A patch of protein surface rich in alanine and glycine offers a binder little to grasp. Where side chains are small, a partner has to fit closely against the main chain, satisfy any polar groups it covers, and find nonpolar surface nearby. This is the problem posed by the site studied here, a set of strands and loops with a stretch of helix on a bacterial acetyltransferase. The binder is a nanobody.

Target sequence: MPYWLKSNSAVIIGDVRLKPKVNIWPNAVLRGDLNYIQIGEQTNIQDGCVLHVTEELPVIIGKNVTIGHNAVVHGCTVEDDVLIGMGAIVLDGSHIGKGSIIAAGSVVLENQNIPEYSLIAGVPGKIIKKLSPQQAAKFADHAESYFELADRELEKVLIDE

Starting nanobody: QVQLQESGGGLVQPGGSLRLSCAASGRFLRILYESWFRQAPGKEREFVAVALPAEGFIFYADSVQGRFTVSRDDAKNTVYLQMNSLKPEDTAVYYCAIMVLLDDGRPEEYWGQGTQVTVSS

Predicted structure:
């Protein structure tokens, strides 16, 4: 049976749609109360993260995404193979293209449309380099490694059809 | 508050080397990442290099790849840009920018005031 994984201290509220191998670490809060949250296969939501929606904007996260410790993901879309560094903030209406990386502590402002394979850094976050698909492929490897750790450390939640 | 002390700039001949330093002091827990930018007269500021130690990646601008190397000494809270095989087109004011984790848990970005690098025969 497919499953996802969570810490006992993770808080999940409302309409939160989780695919197999998603792993949610201690003290993360996923609040899909005003709209839905959708998270693709093998994405990790690390310790202390906050994911929240607006009435108008869901949170949509693709496959093999890493959401680093204490990151805030609010009312936005994050495509596959993205790495969001610890402490980063991604604001309403933004769209993070496939294979991009947001450096730790950086802030992606509202309604910002980030192309695929972009490196974002700073406050406010700016695109400072385009990445190769080979560089971005390592972000998916990172998510796979995180799933392997979660599979040993976290509680399995079976997905019933 | 955090202060940055940049050093290591100067005049050098083509083919030469310089090492820029950026030392961070003040109240903070750690450096989250460091980046280097440069600005030549009359041009826009451009990206040079970034080290993302938490994520395990280092990226360089194509124009400096293979010639410039970033490194850090965590004990001294100092980051370095080693610049080898310097060319006249590397002439610019170089800035370090450091994202730190403050002691209250907030990330905050600090910029140095810049150091001049001049490459001429």
């Amino acid at each position: 049976m497919p499953y996802w994984l969570k810490s006992n201290s993770a808080v999940i509220i409302g309409d939160v749609r989780l695919k197999p191998k998603v792993n949610i670490w201690p003290n993360a809060v996923l609040r899909g109360d005003l709209n839905y949250i959708q998270i693709g296969e093998q994405t990790n939501i690390q310790d202390g993260c906050v994911l929240h929606v607006t009435e108008e904007l869901p949170v949509i996260i693709g496959k093999n995404v890493t959401i680093g410790h204490n990151a805030v993901v609010h009312g936005c879309t994050v495509e596959d193979d993205v790495l969001i560094g610890m402490g980063a903030i991604v604001l309403d209406g933004s769209h993070i293209g496939k294979g991009s990386i947001i450096a730790a502590g950086s802030v992606v402002l509202e309604n910002q449309n980030i192309p695929e394979y972009s490196l974002i850094a700073g406050v406010p976050g700016k695109i400072i380099k385009k990445l190769s698909p080979q560089q971005a492929a390592k972000f998916a490897d990172h998510a796979e490694s995180y799933f392997e750790l979660a599979d040993r450390e976290l509680e399995k939640v079976l997905i019933d059809e | 508050q955090v202060q940055l002390q940049e050093s290591g700039g100067g005049l050098v001949q083509p083919g030469g080397s310089l090492r820029l330093s950026c030392a961070a002091s003040g109240r903070f827990l750690r450096i989250l990442y460091e980046s280097w930018f440069r600005q030549a007269p009359g041009k826009e500021r451009e990206f040079v290099a970034v080290a993302l130690p938490a994520e395990g990646f280092i990226f360089y601008a194509d124009s400096v790849q293979g010639r410039f190397t970033v490194s850090r000494d965590d004990a001294k809270n100092t980051v370095y840009l080693q610049m080898n095989s310097l060319k006249p087109e590397d002439t610019a004011v170089y800035y370090c920018a450091i994202m730190v984790l403050l002691d209250d848990g907030r990330p905050e970005e600090y910029w140095g005031q810049g150091t001049q690098v001049t490459v001429s025969s």

All structures and binding outcomes here are computed, and none has been checked by experiment. Residues are numbered sequentially along each chain, without an antibody numbering scheme.

At the start, the nanobody's CDR1 lies against target Ala103, Ala104 and Ala121, and CDR3 reaches target Gly105. CDR2 spreads from target Leu83 to the helix bearing Phe139, while the framework meets target Ile128 and Lys129. Each step makes changes to the template, meaning the best design so far, and is compared with it. Every change, and every position in a heading, belongs to the binder.

## Step 1: positions 55 and 99

Would you expect Glu55His + Met99Leu to loosen the binder's hold on the target? Yes, the predicted hold loosens greatly, and the starting design remains the template.

In CDR2, Glu55 lies against target Leu83, Gly85 and Ile101 and hydrogen-bonds to the backbone of target Ala104. Histidine keeps only the Leu83 contact. In CDR3, Leu99 still touches target Gly105 but loses methionine's contact with Gly122. Binder Phe59 picks up target Ile101. Both new side chains may lack the flexible reach of the old ones, though either could account for the loss.

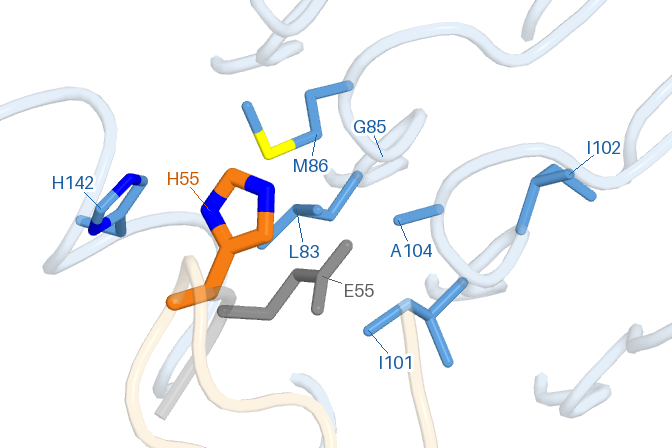
Glu55His near target Leu83, Gly85, Ile101 and Ala104, with the old side chain gray, the new one orange and target residues blue. In every panel, a dashed line is a polar contact in that particular model; some don't hold up in repeat predictions, and the text doesn't count them.

## Step 2: positions 34, 57 and 104

If the binder carried Glu34Asp + Phe57Met + Asp104Ser, would its binding get stronger? Yes, it is predicted to strengthen, and this design becomes the template.

Met57 in CDR2 keeps phenylalanine's contacts with target Lys138 and Phe139 but gives up Leu83. Binder positions 34 and 104 have no steady contact before or after. Binder Leu52 now only grazes target Ile101 and Ala103, and binder Glu55 leaves target Gly85. A flexible methionine might settle more easily against the helix, but these contacts do not explain the gain.

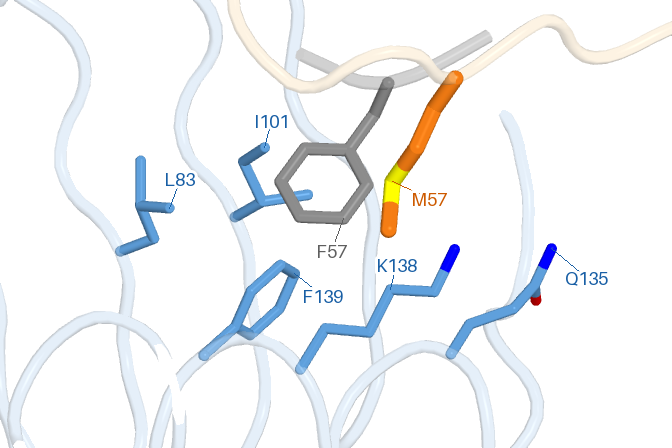
Phe57Met near target Leu83, Lys138 and Phe139.

## Step 3: positions 33, 52 and 107

How does Tyr33His + Leu52Val + Pro107Val change affinity? It probably lowers it sharply, according to the prediction, so the template stays.

In the template, CDR1's Tyr33 covers target Ala103, Ala104 and Ala121 and hydrogen-bonds to the Gly122 backbone. Leu52 brushes target Ile101, Ala103 and Leu119, and CDR3's Pro107 rests on target Gly87 and Gly105. The variant cannot be placed reliably, leaving no new contacts to read. Histidine's shorter reach and the loss of proline's rigidity are both possible causes.

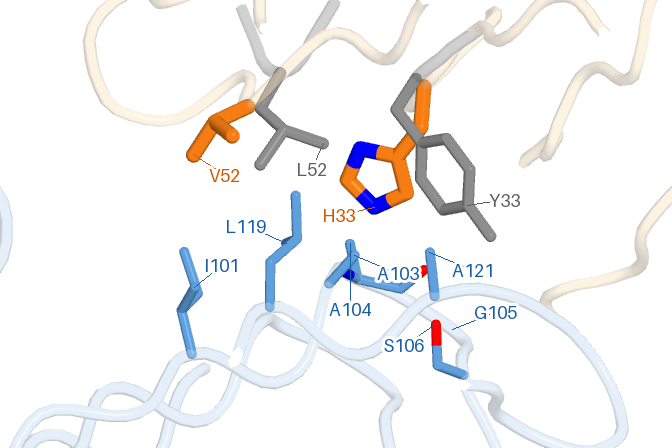
Tyr33His and Leu52Val laid onto the template's pose, near target Ile101, Ala103, Ala104 and Ala121.

## Step 4: positions 55 and 107

Does Glu55Lys + Pro107Ala weaken or strengthen the binder's grip? It weakens the modelled grip greatly, and neither change is kept.

The template's Glu55 touches target Leu83 and Ile101, and Pro107 meets target Gly87 and Gly105. No dependable pose emerges for the variant. Lysine reverses the charge in the neighborhood of target Lys138, which could be unfavorable, while alanine offers less surface than the proline ring.

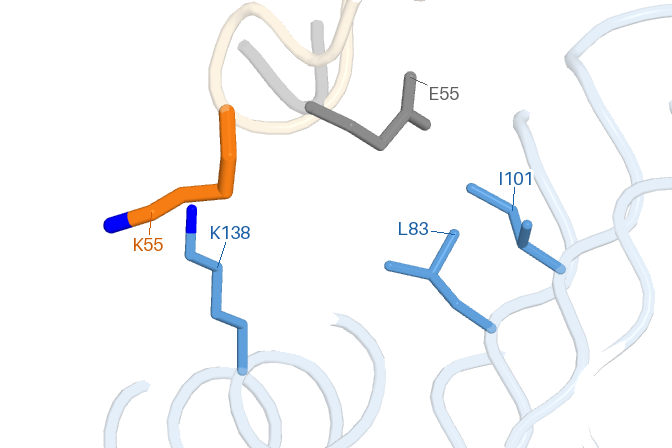
Glu55Lys laid onto the template's pose, near target Leu83, Ile101 and Lys138.

## Step 5: positions 33, 52 and 57

Would you expect Tyr33Phe + Leu52Phe + Met57Phe to loosen the hold? Yes, the computed hold is far looser, and the template stands.

Phe33 covers the same target alanines as tyrosine but has no hydroxyl to bond with target Gly122. Phe52 presses on target Ile101, Ala103 and Leu119, which leucine only brushes. Phe57 regains target Leu83, and binder Phe59 gains target Phe139. Meanwhile, binder Val50 loses target Ile128, and binder Glu55 loses target Ile101. The added nonpolar packing apparently cannot make up for the missing hydrogen bond and lost neighboring contacts.

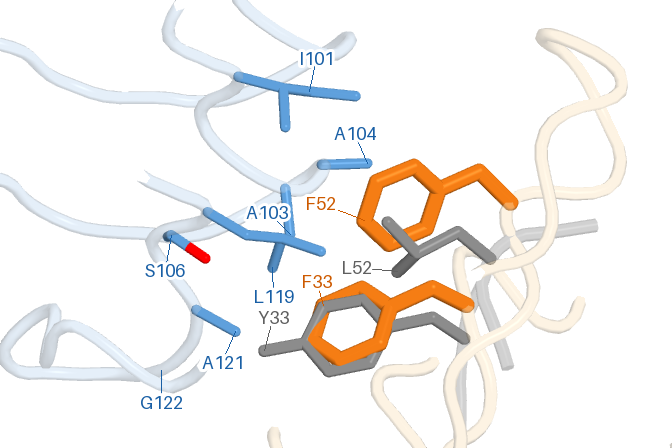
Tyr33Phe and Leu52Phe near target Ile101, Ala103, Leu119, Ala121 and Gly122.

## Step 6: positions 32 and 33

If the binder carried Leu32Ser + Tyr33Arg, would it bind more strongly? No, predicted binding is much weaker, and the pair is dropped.

Leu32 in CDR1 spans target Met86 and Ala104, whereas the small, polar serine reaches only Met86. Arg33 keeps target Ala103 and hydrogen-bonds to the Ala104 backbone, but loses Ala121 and the bond to Gly122. Binder Leu52 and Met57 gain packing, while binder Val50, Glu55 and Phe59 lose some. A charged chain is probably a poor substitute for a flat ring over alanines, even with a new hydrogen bond.

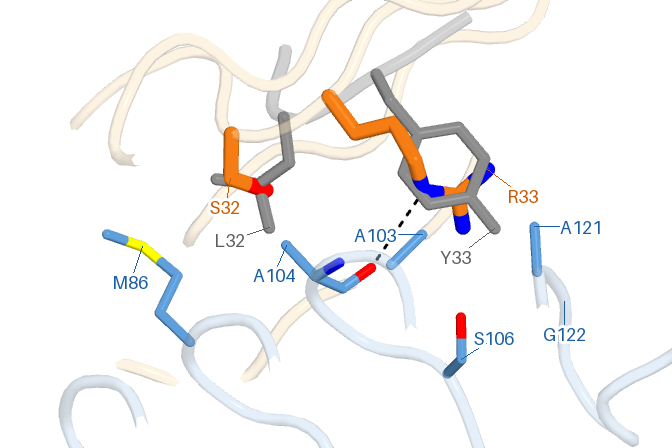
Tyr33Arg and Leu32Ser near target Met86, Ala103, Ala104, Ala121 and Gly122.

## Step 7: positions 32, 50 and 52

What does Leu32Met + Val50Pro + Leu52Ile do to affinity? Predicted affinity falls steeply, and the template is unchanged.

The variant has no trustworthy pose to compare with the template, where Leu32 meets target Met86 and Ala104, Val50 meets target Ile128, and Leu52 makes only glancing contact. Methionine and isoleucine preserve nonpolar character. Proline removes a backbone NH and tends to disrupt strands, making Val50Pro a plausible but unproven cause.

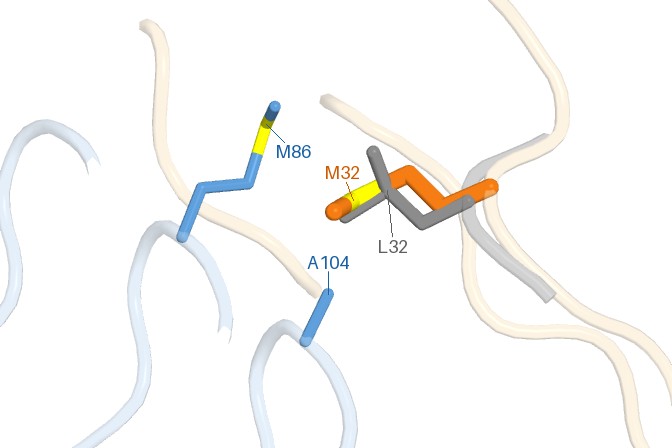
Leu32Met laid onto the template's pose, near target Met86 and Ala104.

## Step 8: positions 32, 33 and 107

Is the grip weakened or strengthened by Leu32Met + Tyr33Asp + Pro107Thr? It is predicted to weaken severely, so none of these is carried forward.

The modelling finds no convincing placement for this design. The changes affect the binder residues that cover target Met86, the alanine patch, and Gly87 and Gly105. Aspartate would put a short, charged group where tyrosine lays a ring on methyl groups, and burying that charge is likely to be costly. Threonine also gives up proline's backbone constraint.

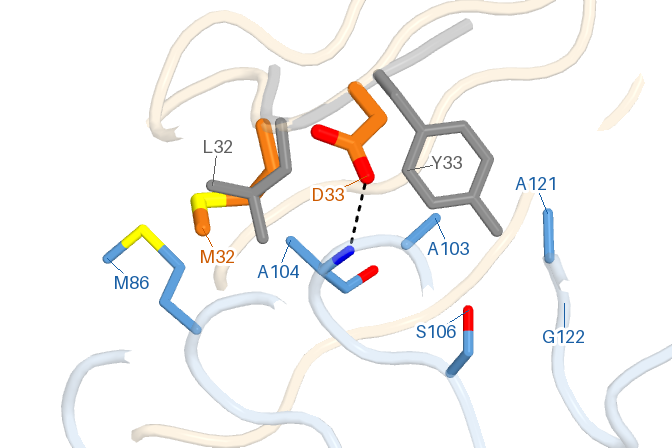
Tyr33Asp and Leu32Met near target Met86, Ala103, Ala104 and Ala121.

## Step 9: positions 53 and 58

Would you expect Pro53Ile + Ile58Leu to loosen the hold? No, the predicted hold tightens, and this becomes the new template.

Neither CDR2 position touches the target steadily, before or after. Between them, binder Glu55 forms the hydrogen bond to the target Ala104 backbone seen in the starting design, and lets go of target Leu83. Binder Tyr33 loses its packing on target Ala104. The effect seems indirect: replacing proline may let the loop present Glu55 better, although Ile58Leu could contribute as well.

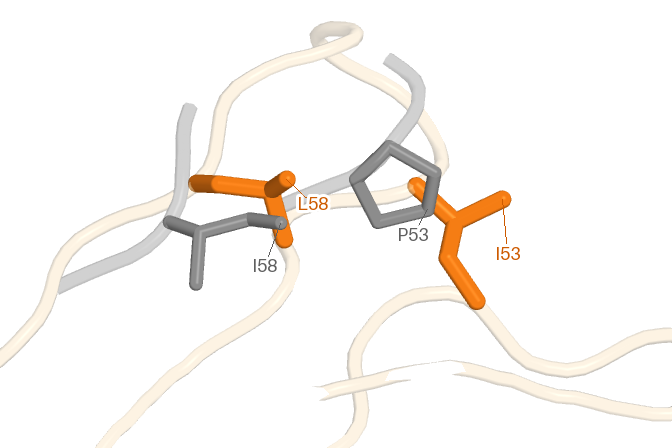
Pro53Ile and Ile58Leu, with no target residue close enough to be drawn.

## Step 10: positions 102 and 108

With Leu102Phe + Glu108Ala, would binding get stronger? No, computed binding stays about the same, and the template is retained.

These CDR3 positions make no steady contact with either the old or the new side chains. Adding a ring and removing a charge presumably matter little because neither engages the target.

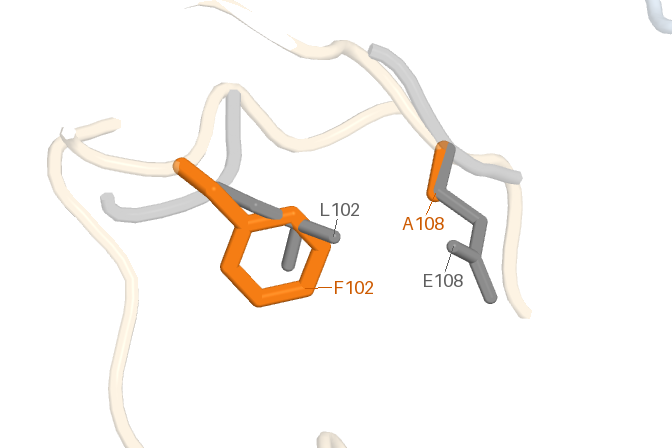
Leu102Phe and Glu108Ala, with no target residue near enough to be shown.

## Step 11: positions 32, 33 and 52

How does Leu32Arg + Tyr33Met + Leu52Phe change affinity? The prediction is a large drop, and the changes are discarded.

Arg32 keeps target Met86 but loses Ala104. Met33 touches target Ala103 and Ala104, without tyrosine's Ala121 contact or Gly122 hydrogen bond. Phe52 packs against target Ile101 and Ala103. The whole pose shifts: binder Glu55 trades target Ile101 for Leu83, binder Met57 and Phe59 gain contacts, and binder Phe37 and Val50 both leave target Ile128. Weaker anchoring by CDR1, extra bulk at position 52, or both may be displacing the nanobody.

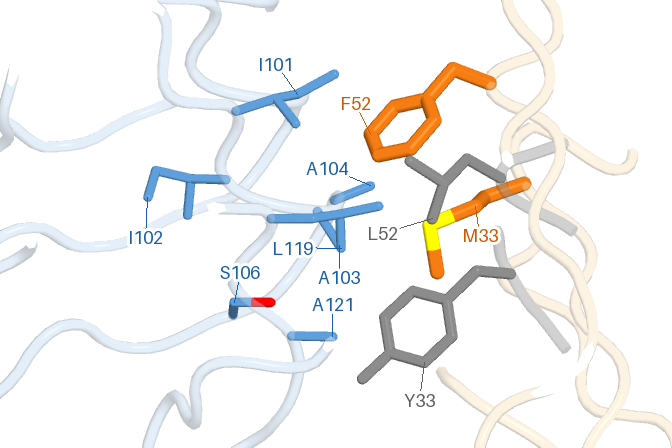
Tyr33Met and Leu52Phe near target Ile101, Ala103, Ala104 and Ala121.

## Step 12: positions 52, 59 and 109

Does Leu52Val + Phe59Tyr + Glu109Leu weaken or strengthen the grip? The modelled grip is far weaker, and the template remains.

In CDR2, the template's Phe59 nestles among target Leu119, Lys129, Leu131 and Gln135. Leu52 is only lightly engaged, and CDR3's Glu109 just skims target Gly122 and Val123. The variant's pose is too uncertain to interpret. Tyrosine's hydroxyl may be hard to accommodate beside the target leucines, but the other changes could also be responsible.

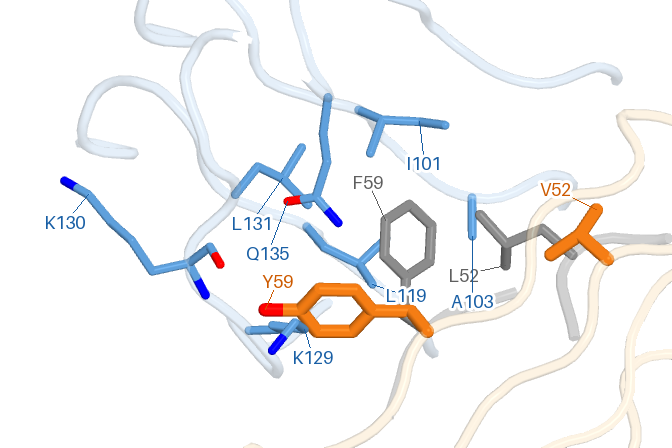
Phe59Tyr and Leu52Val laid onto the template's pose, near target Ile101, Leu119, Leu131 and Gln135.

## Step 13: positions 59 and 107

Would you expect Phe59Trp + Pro107Ala to loosen the hold? Yes, it is predicted to loosen, though less drastically than in step 12, and the pair is not kept.

Trp59 retains all of phenylalanine's partners, and binder Leu52 gains packing on target Ile101. Ala107 loses target Gly87 and scarcely reaches Gly105. The contacts point toward the missing proline ring, although tryptophan could touch the same residues while fitting them less well.

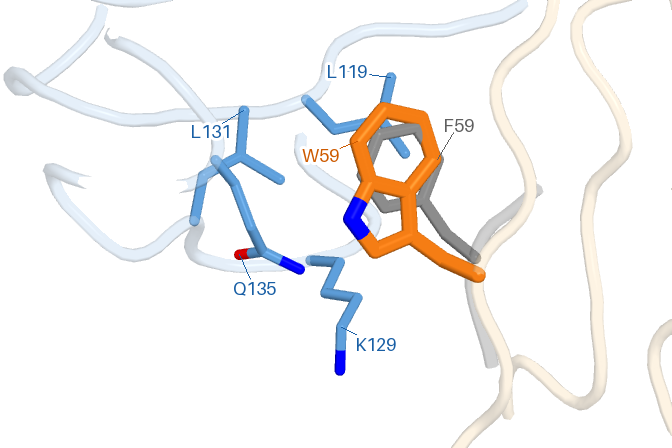
Phe59Trp among target Leu119, Lys129, Leu131 and Gln135.

## Step 14: positions 33, 59 and 107

If the binder carried Tyr33Val + Phe59Leu + Pro107Arg, would binding strengthen? No, it is expected to weaken greatly, leaving the template in place.

Val33 only grazes target Ala103 and Ala104 and makes no bond to Gly122. Leu59 keeps just target Leu131, and Arg107 just target Gly105. Binder Leu32 also loses target Ala104, and binder Val50 loses target Ile128. Valine and leucine appear too small to span the surfaces that the aromatic rings cover.

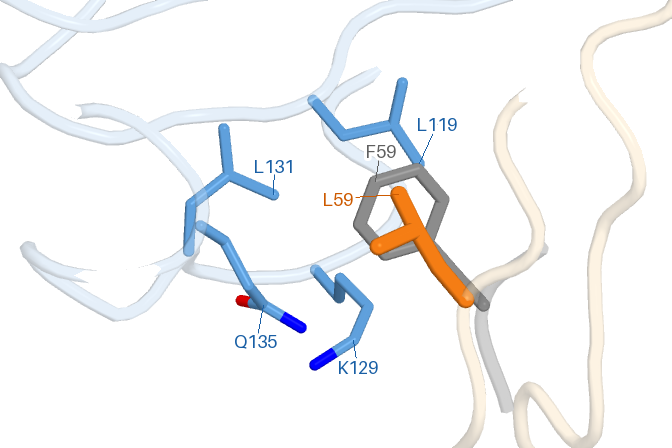
Phe59Leu near target Leu119, Lys129, Leu131 and Gln135.

## Step 15: positions 33 and 52

How does Tyr33Ile + Leu52Phe affect affinity? It probably lowers it a great deal, by the prediction, and the template stays.

The variant cannot be positioned with confidence. Isoleucine has neither the flat face that Tyr33 sets on target Ala103 and Ala121 nor a hydroxyl for target Gly122. Phenylalanine adds bulk where Leu52 hardly touches. Steps 5 and 11 also combine Leu52Phe with the loss of Tyr33, so the two effects cannot be separated.

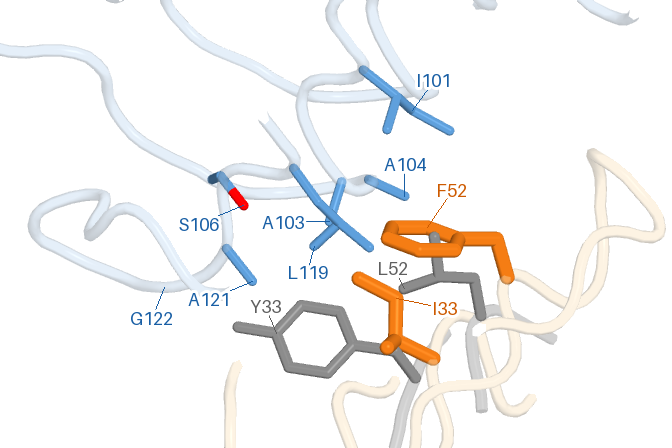
Tyr33Ile and Leu52Phe near target Ile101, Ala103, Ala121 and Gly122.

## What this target wants

The best design comes from step 9 and carries Glu34Asp + Pro53Ile + Phe57Met + Ile58Leu + Asp104Ser. Its interface is modelled with confidence, and its predicted binding is far better than that of the starting design.

Final nanobody: QVQLQESGGGLVQPGGSLRLSCAASGRFLRILYDSWFRQAPGKEREFVAVALIAEGMLFYADSVQGRFTVSRDDAKNTVYLQMNSLKPEDTAVYYCAIMVLLDSGRPEEYWGQGTQVTVSS

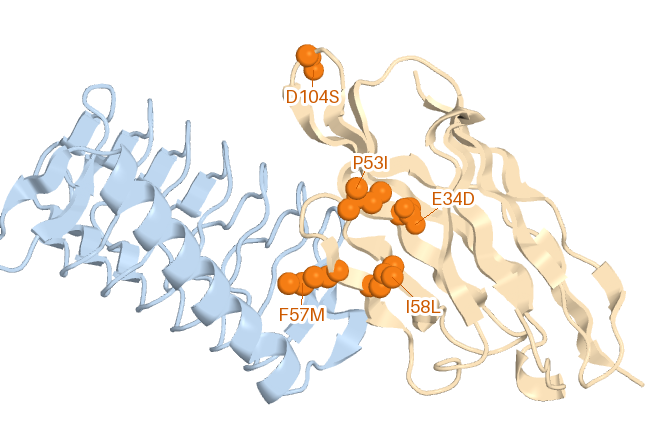
The final complex, with the target pale blue, the binder pale orange and the side chains that differ from the start as orange spheres.

No change is tested alone, so these preferences are inferred from combinations. The predictions favor tyrosine at binder position 33, with a ring for the target's alanine patch and a hydroxyl for the Gly122 backbone. Every design that replaces it fares much worse. They also favor phenylalanine at 59 against target Leu119 and Leu131, glutamate at 55 to meet target Ile101 and the Ala104 backbone, and proline at 107 against target Gly87 and Gly105.

Nonpolar binder side chains supply much of the rest: Leu32 and Ala54 on target Met86, Met57 on target Phe139, Met99 on target Gly105, and Phe37, Phe47 and Val50 on target Ile128. Target Lys129 takes a salt bridge from binder Asp62 and a hydrogen bond from the backbone of binder Tyr60, though these framework residues are never varied.

The predictions argue against placing charges over the alanine patch, shrinking the aromatic residues, resizing Leu52, or accepting new contacts at the cost of those with target Ile128. They favor keeping the main contact residues and adjusting their surroundings, since all the retained changes except Phe57Met lie at positions with no steady target contact.